The target was a SnoaL-like domain-containing protein from Corynebacterium, possibly represented here by just one domain. Its binding site combined a stretch of strands with neighbouring loops, and the binder was a 112-residue nanobody.

Target sequence: MTDCQKNPALTSVFRIRDAINSRNLTGLEELFTEDFLDLTDPSGSPRGVEGYMKTLEHFARTLGMHVEEEAIIETPDRIIARVTEHGKGVASIHGEEAAGRPYTIDAVHIFHTRGDLIAAHWGLRNSLDMLVQLGLVEPPRGRK

Starting nanobody: EVQLVESGGGLVQAGGSLRLSCVASGITISNSILAWYRQPPGNERDWVATIFGGSTYYADSVKGRFTVSRDNAKNTLYLQMNSLEPEDTATYYCWDYDRQIWGQGTLVTVSS

All structures and binding outcomes described here came from calculation, not experiment. Numbering runs sequentially along each chain, without an antibody numbering scheme. A script chose the edits, all in the nanobody, and each variant was compared with the parent, the best design up to that point.

## Variant 1: Asp98Asn

Asp98, in CDR3, formed a salt bridge with target Arg78 and a hydrogen bond with His112. Changing it to asparagine greatly reduced predicted binding, and no reliable complex was modelled. Asparagine is similar in size but neutral, which suggested that the negative charge mattered.

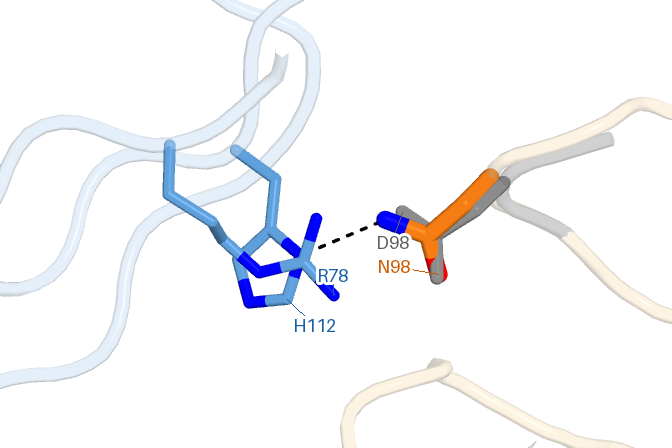
Asp98Asn near Arg78 and His112, with the old side chain gray, the new one orange and target residues blue. Dashes in these pictures mark polar contacts in a single prediction; the text goes by what most predictions agree on, which may be fewer bonds.

## Variant 2: Ile33Val/Ser55Lys/Tyr58His

Ile33, in CDR1, packed against target Leu39 and His112. In CDR2, Ser55 grazed target Leu39, Pro42 and Trp122, while Tyr58 had no persistent contact. The calculation strongly disfavored this combination and left its placement uncertain. Shortening Ile33 may have loosened the packing, but the three effects could not be separated.

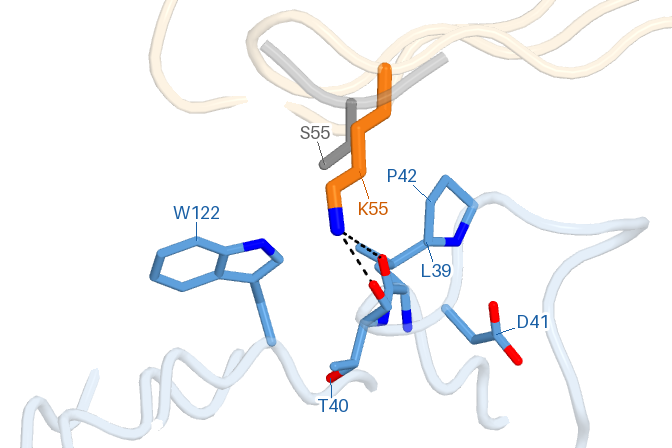
Ser55Lys near target Leu39, Pro42 and Trp122.

## Variant 3: Phe52Tyr

Phe52, in CDR2, rested against target Leu39, His112 and Trp122. With tyrosine there, predicted binding improved greatly, and this variant became the parent. The ring kept those contacts and the side chain gained a hydrogen bond to His112. The added hydroxyl probably supplied a polar anchor without sacrificing aromatic packing.

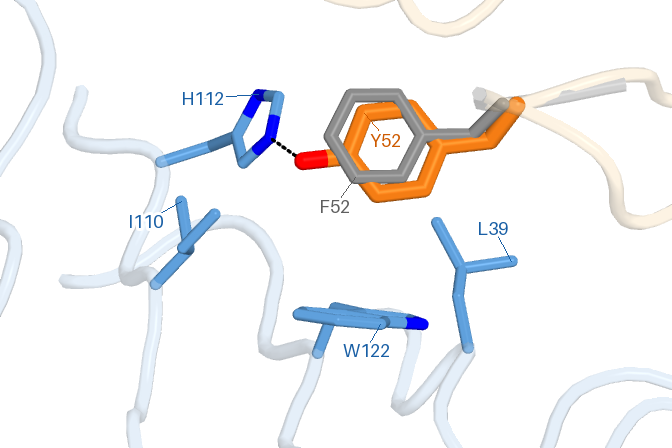
Phe52Tyr among target Leu39, Ile110, His112 and Trp122.

## Variant 4: Tyr52Met/Tyr57Lys/Tyr97Thr

Tyr52 held the contacts just described. Tyr57, in CDR2, hydrogen-bonded to the target's Leu39 backbone and lay against Leu39, Pro42 and Pro46. Tyr97, in CDR3, covered target Asp35, Leu37 and Ala119, with hydrogen bonds to Asp35 and Ala119. Predicted binding fell sharply when all three were replaced, and no dependable pose emerged. Losing three rings at once probably removed too much packing surface.

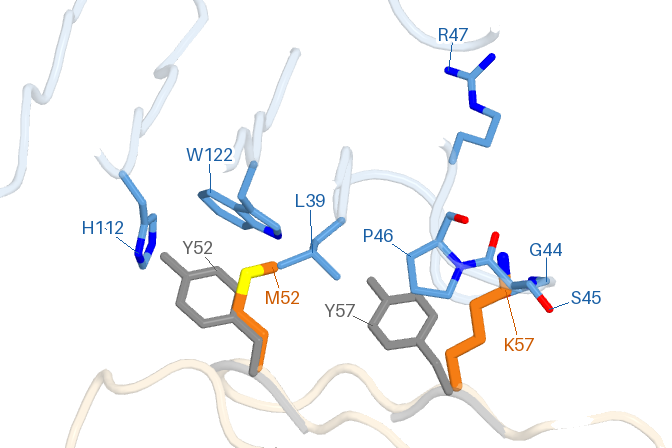
Tyr57Lys and Tyr52Met, overlaid on the parent's pose, near target Leu39, Pro46, His112 and Trp122.

## Variant 5: Asn31Tyr/Ser55Gly/Tyr97Phe

Asn31, in CDR1, made a backbone hydrogen bond to target Arg78, and Ser55 brushed Pro42. Tyr97 both packed and hydrogen-bonded at the target's Asp35 and Ala119. The calculation favored this variant, and all three edits were carried forward.

Tyr31 and Gly55 reproduced the earlier contacts. Phe97 lost the tyrosine's hydrogen bonds but still covered target Asp35, Leu37 and Ala119, and its backbone bonded to Arg114. The hydroxyl therefore seemed dispensable, although no single edit could be credited with the gain.

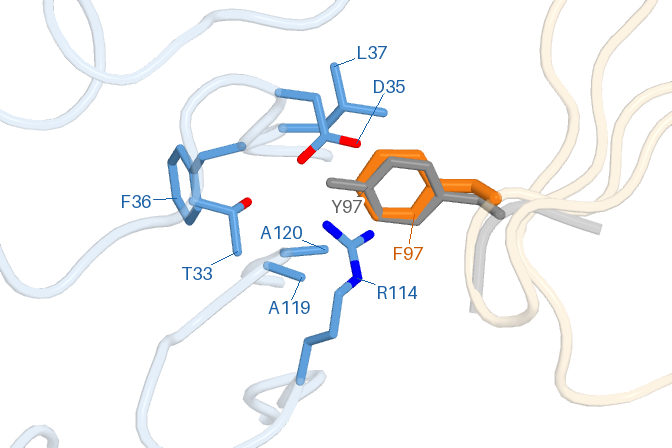
Tyr97Phe beside target Asp35, Leu37, Arg114 and Ala119.

## Variant 6: Tyr57Arg

Tyr57 lay along the target loop at Leu39, Asp41, Pro42 and Pro46, bonding to the Leu39 backbone. Arginine reduced predicted binding. It kept that bond and added one to the Asp41 backbone, but no longer packed against Asp41. An extra hydrogen bond apparently did not make up for losing a rigid ring, a good partner for prolines.

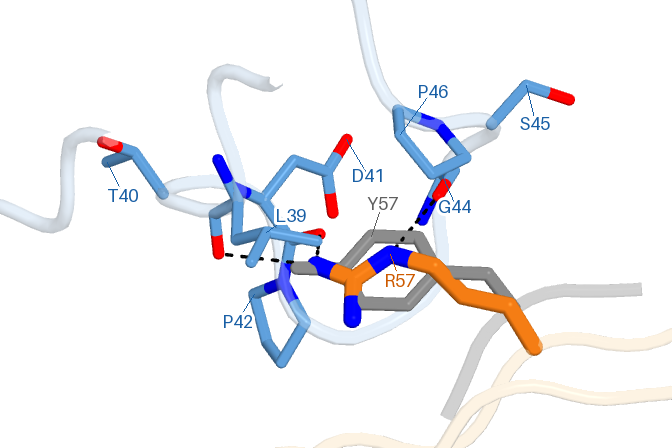
Tyr57Arg along the target loop containing Leu39, Asp41, Pro42 and Pro46.

## Variant 7: Ile33Thr/Tyr52Thr/Phe97Tyr

Ile33 and Tyr52 shared target Leu39 and His112, while Phe97 covered Asp35, Leu37 and Ala119. This set was heavily disfavored by the calculation, with no trustworthy binding geometry. Tyrosine had been accommodated at position 97 before, so the two smaller, polar threonines were the likelier cause.

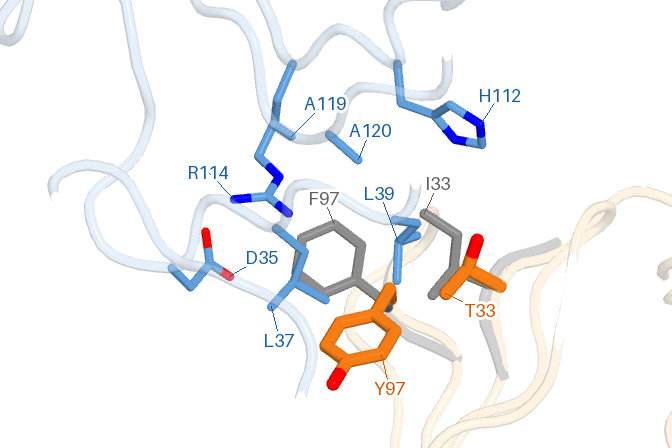
Phe97Tyr and Ile33Thr, overlaid on the parent's pose, near target Asp35, Leu37, Leu39 and His112.

## Variant 8: Gln100Ala

In this parent, Gln100 of CDR3 hydrogen-bonded to target Asp35 and leaned against Arg114. Trimming it to alanine caused a large drop in predicted binding and left the pose unresolved. A methyl group probably could not reach these charged residues, and it cannot form the amide's hydrogen bonds.

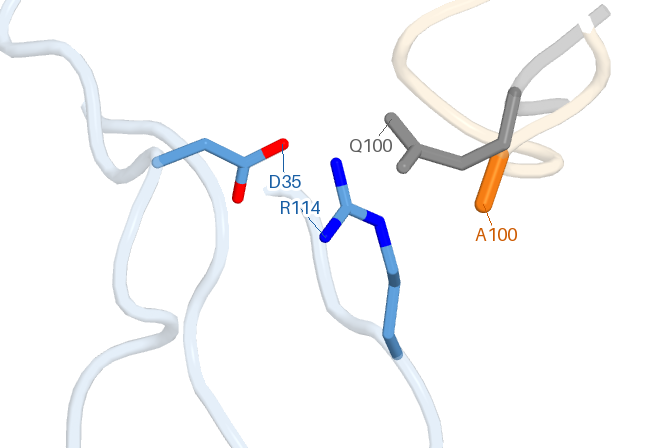
Gln100Ala near target Asp35 and Arg114.

## Variant 9: Tyr52Leu/Gln100Ala

Tyr52 engaged target Leu39, His112 and Trp122, and Gln100 contacted Asp35 and Arg114. Predicted binding was far lower with both replaced, and the model settled on no credible complex. Since Gln100Ala had been very costly alone, this revealed little about leucine at position 52.

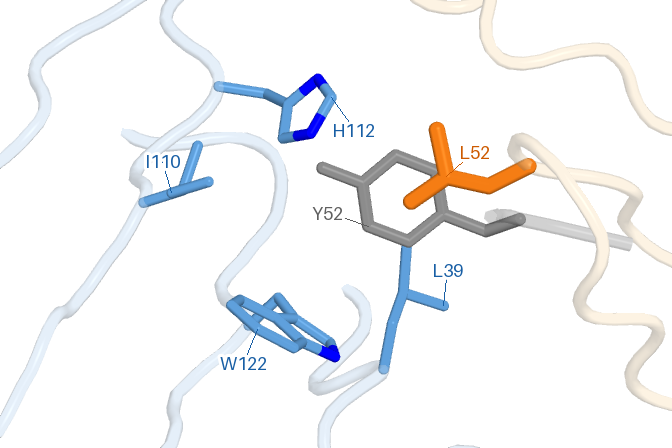
Tyr52Leu near target Leu39, Ile110, His112 and Trp122.

## Variant 10: Phe97Leu

Phe97 spanned target Asp35, Leu37 and Ala119, with a backbone bond to Arg114. The calculation strongly disfavored leucine here. It preserved the backbone bond and the packing on Leu37 and Ala119, but lost Asp35. Hydrophobicity alone seemed insufficient, and the ring's breadth probably mattered.

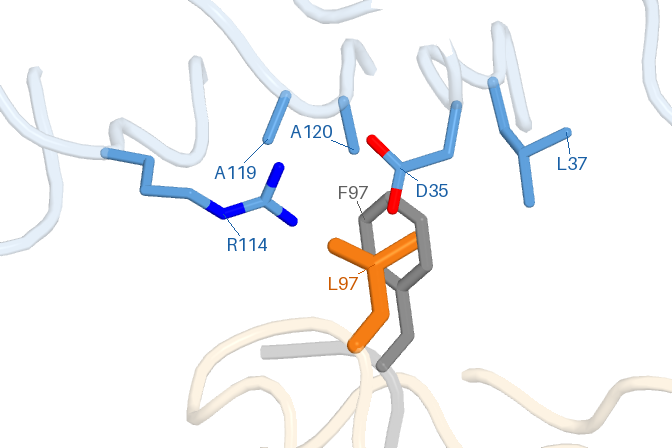
Phe97Leu beside target Asp35, Leu37, Arg114 and Ala119.

## Variant 11: Tyr31Trp/Ile33Leu/Thr56Ser

Tyr31 bonded through its backbone to target Arg78, Ile33 met Leu39 and His112, and Thr56 in CDR2 skimmed Pro42. Together, these edits greatly reduced predicted binding. Trp31 kept its bond and added packing on Arg78, and Ser56 still skimmed Pro42, but Leu33 lost His112. Isoleucine's branching may have fitted better, though that edit was not isolated.

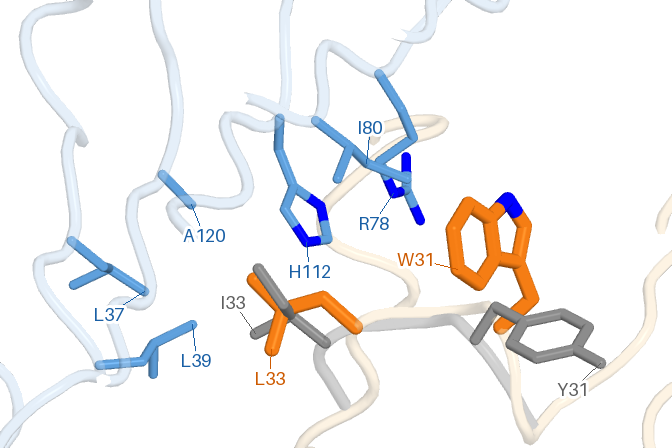
Ile33Leu and Tyr31Trp near target Leu39, Arg78 and His112.

## Variant 12: Tyr57Lys

Tyr57 bonded to the target's Leu39 backbone and covered the loop out to Pro46. Lysine alone lowered predicted binding steeply, leaving no well-defined pose. As with arginine, a flexible cation seemed a poor substitute for the ring despite the nearby target Asp41. Lysine also lacks arginine's flat end group, perhaps explaining its larger penalty.

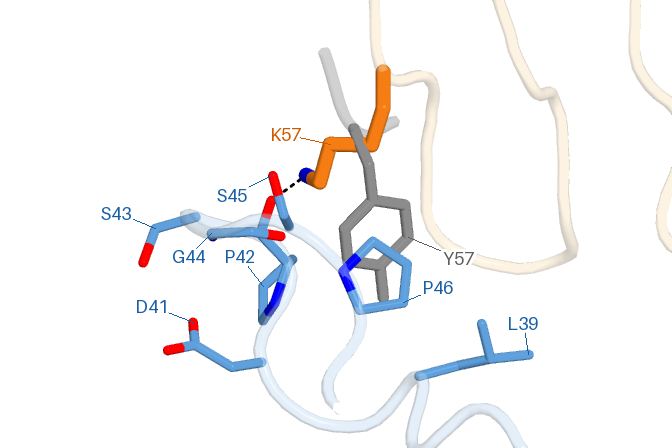
Tyr57Lys near target Leu39, Asp41, Pro42 and Pro46.

## Variant 13: Ile33Val/Tyr52Phe/Tyr57Ile

All three original residues touched target Leu39, with Ile33 and Tyr52 also meeting His112 and Tyr57 extending along the proline-bearing loop. The variant was strongly disfavored by the calculation.

Val33 only grazed target Leu39 and His112. Phe52 kept Leu39 but exchanged His112 and Trp122 for Pro46, while Ile57 rested only on Ser45 and Pro46. These changes suggested that the cluster around target Leu39 had shifted and loosened.

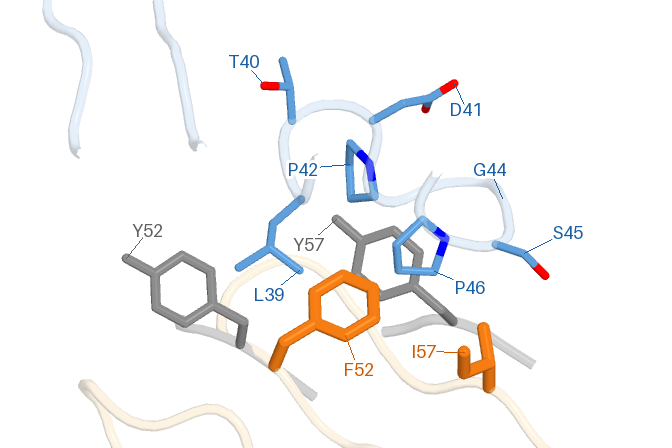
Tyr57Ile and Tyr52Phe near target Leu39, Pro42, Ser45 and Pro46.

## Variant 14: Tyr52Phe

Tyr52 combined packing on target Leu39, His112 and Trp122 with a hydrogen bond to His112. Returning it to phenylalanine reduced predicted binding. The packing survived and only the bond disappeared, supporting the inference from variant 3 that the hydroxyl contributed.

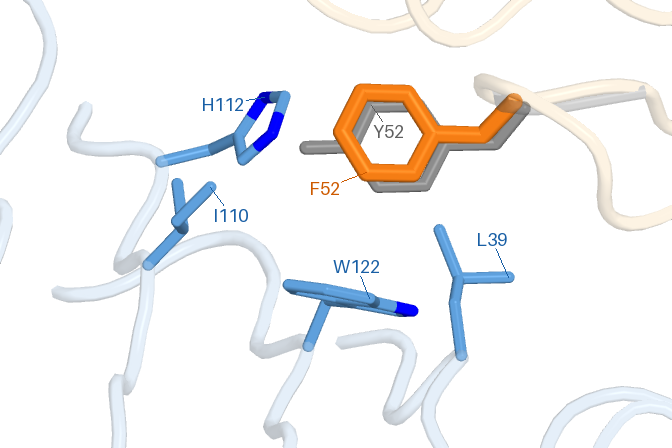
Tyr52Phe among target Leu39, Ile110, His112 and Trp122.

## Variant 15: Tyr52Thr

Here threonine replaced the same ring against target Leu39, His112 and Trp122. Predicted binding was much reduced, and the nanobody could not be placed reliably. Threonine has a hydroxyl too, but is probably too short to position it or to supply the ring's packing.

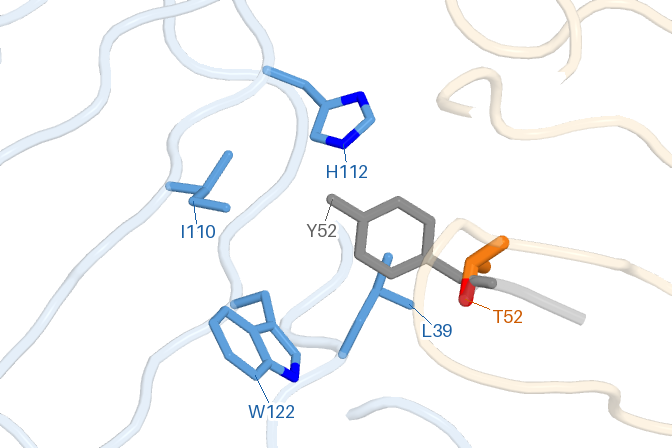
Tyr52Thr near target Leu39, Ile110, His112 and Trp122.

## Variant 16: Tyr31Asn/Tyr57Phe

Tyr31 made its backbone bond to target Arg78, while Tyr57 bonded to the Leu39 backbone and packed along the loop. Predicted binding improved, making this variant the parent.

The restored Asn31 kept the Arg78 bond. Phe57 gave up its hydrogen bond but retained packing on target Leu39, Asp41, Pro42 and Pro46, suggesting that the ring was the essential feature. The contacts did not explain the gain, and neither edit was tested alone.

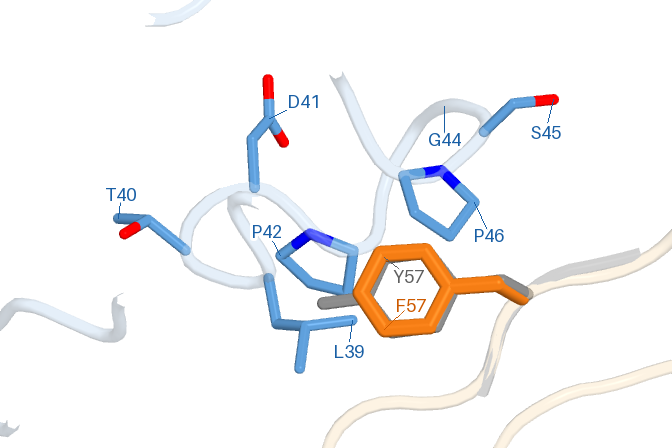
Tyr57Phe against target Leu39, Asp41, Pro42 and Pro46.

## Variant 17: Ile33Trp/Phe97His

Ile33 sat against target Leu39 and His112, and Phe97 against Asp35, Leu37 and Ala119. The calculation strongly disfavored the pair and produced no convincing complex. Tryptophan may have crowded its site, or the smaller, more polar histidine may have packed poorly.

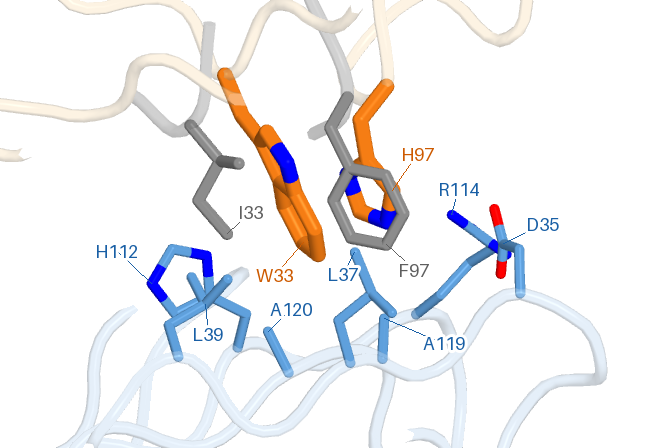
Phe97His and Ile33Trp near target Asp35, Leu37, Leu39 and His112.

## Variant 18: Asp98Phe

Asp98 still paired with target Arg78 and hydrogen-bonded to His112. Phenylalanine brought a large reduction in predicted binding, with no secure pose. Both this bulky replacement and the compact asparagine removed the carboxylate, pointing to charge as the likely requirement.

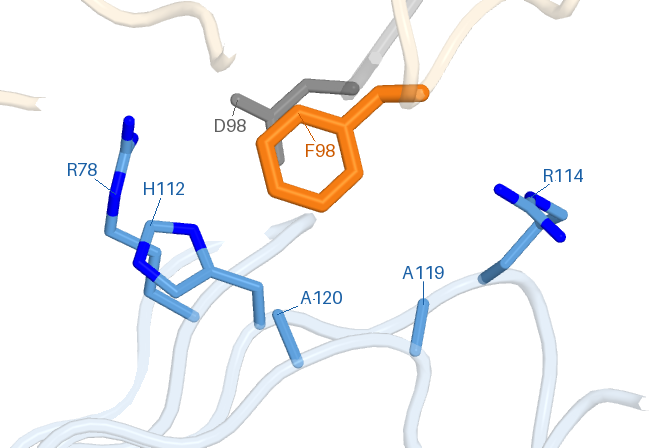
Asp98Phe near target Arg78, His112 and Arg114.

## What the target wants from a binder

The best design was variant 16, which differed from the start by Phe52Tyr/Ser55Gly/Tyr57Phe/Tyr97Phe. Its predicted binding was greatly improved over the starting nanobody, and its interface was modelled with confidence.

Final nanobody: EVQLVESGGGLVQAGGSLRLSCVASGITISNSILAWYRQPPGNERDWVATIYGGGTFYADSVKGRFTVSRDNAKNTLYLQMNSLEPEDTATYYCWDFDRQIWGQGTLVTVSS

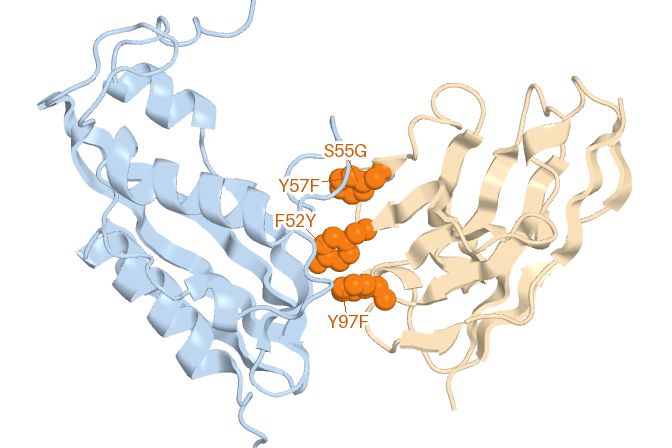
The whole final complex, with the target pale blue, the nanobody pale orange and side chains that differ from the start shown as orange spheres.

The predictions favored three aromatic side chains on the binder. Tyr52 covered target Leu39, His112 and Trp122 while hydrogen-bonding to His112. Phe57 lay along the target loop from Leu39 to Pro46, and Phe97 covered Asp35, Leu37 and Ala119. The hydroxyl helped at position 52 but appeared unnecessary at 57 and 97.

They also favored keeping the negative charge of binder Asp98 opposite target Arg78 and His112, and the long polar side chain of Gln100, which in the final model retained its Arg114 contact but not its Asp35 bond. Binder Ile33 seemed worth preserving against target Leu39 and His112, although it was only ever changed alongside other residues. Framework Trp47, resting on target Pro46, was never varied. Binder position 31 bonded through its backbone and accommodated asparagine or tyrosine, while the contribution of Gly55 remained unresolved.

The calculations argued against neutralizing binder position 98, truncating position 100, putting a positive charge at 57, or replacing the rings at 52 and 97 with smaller side chains.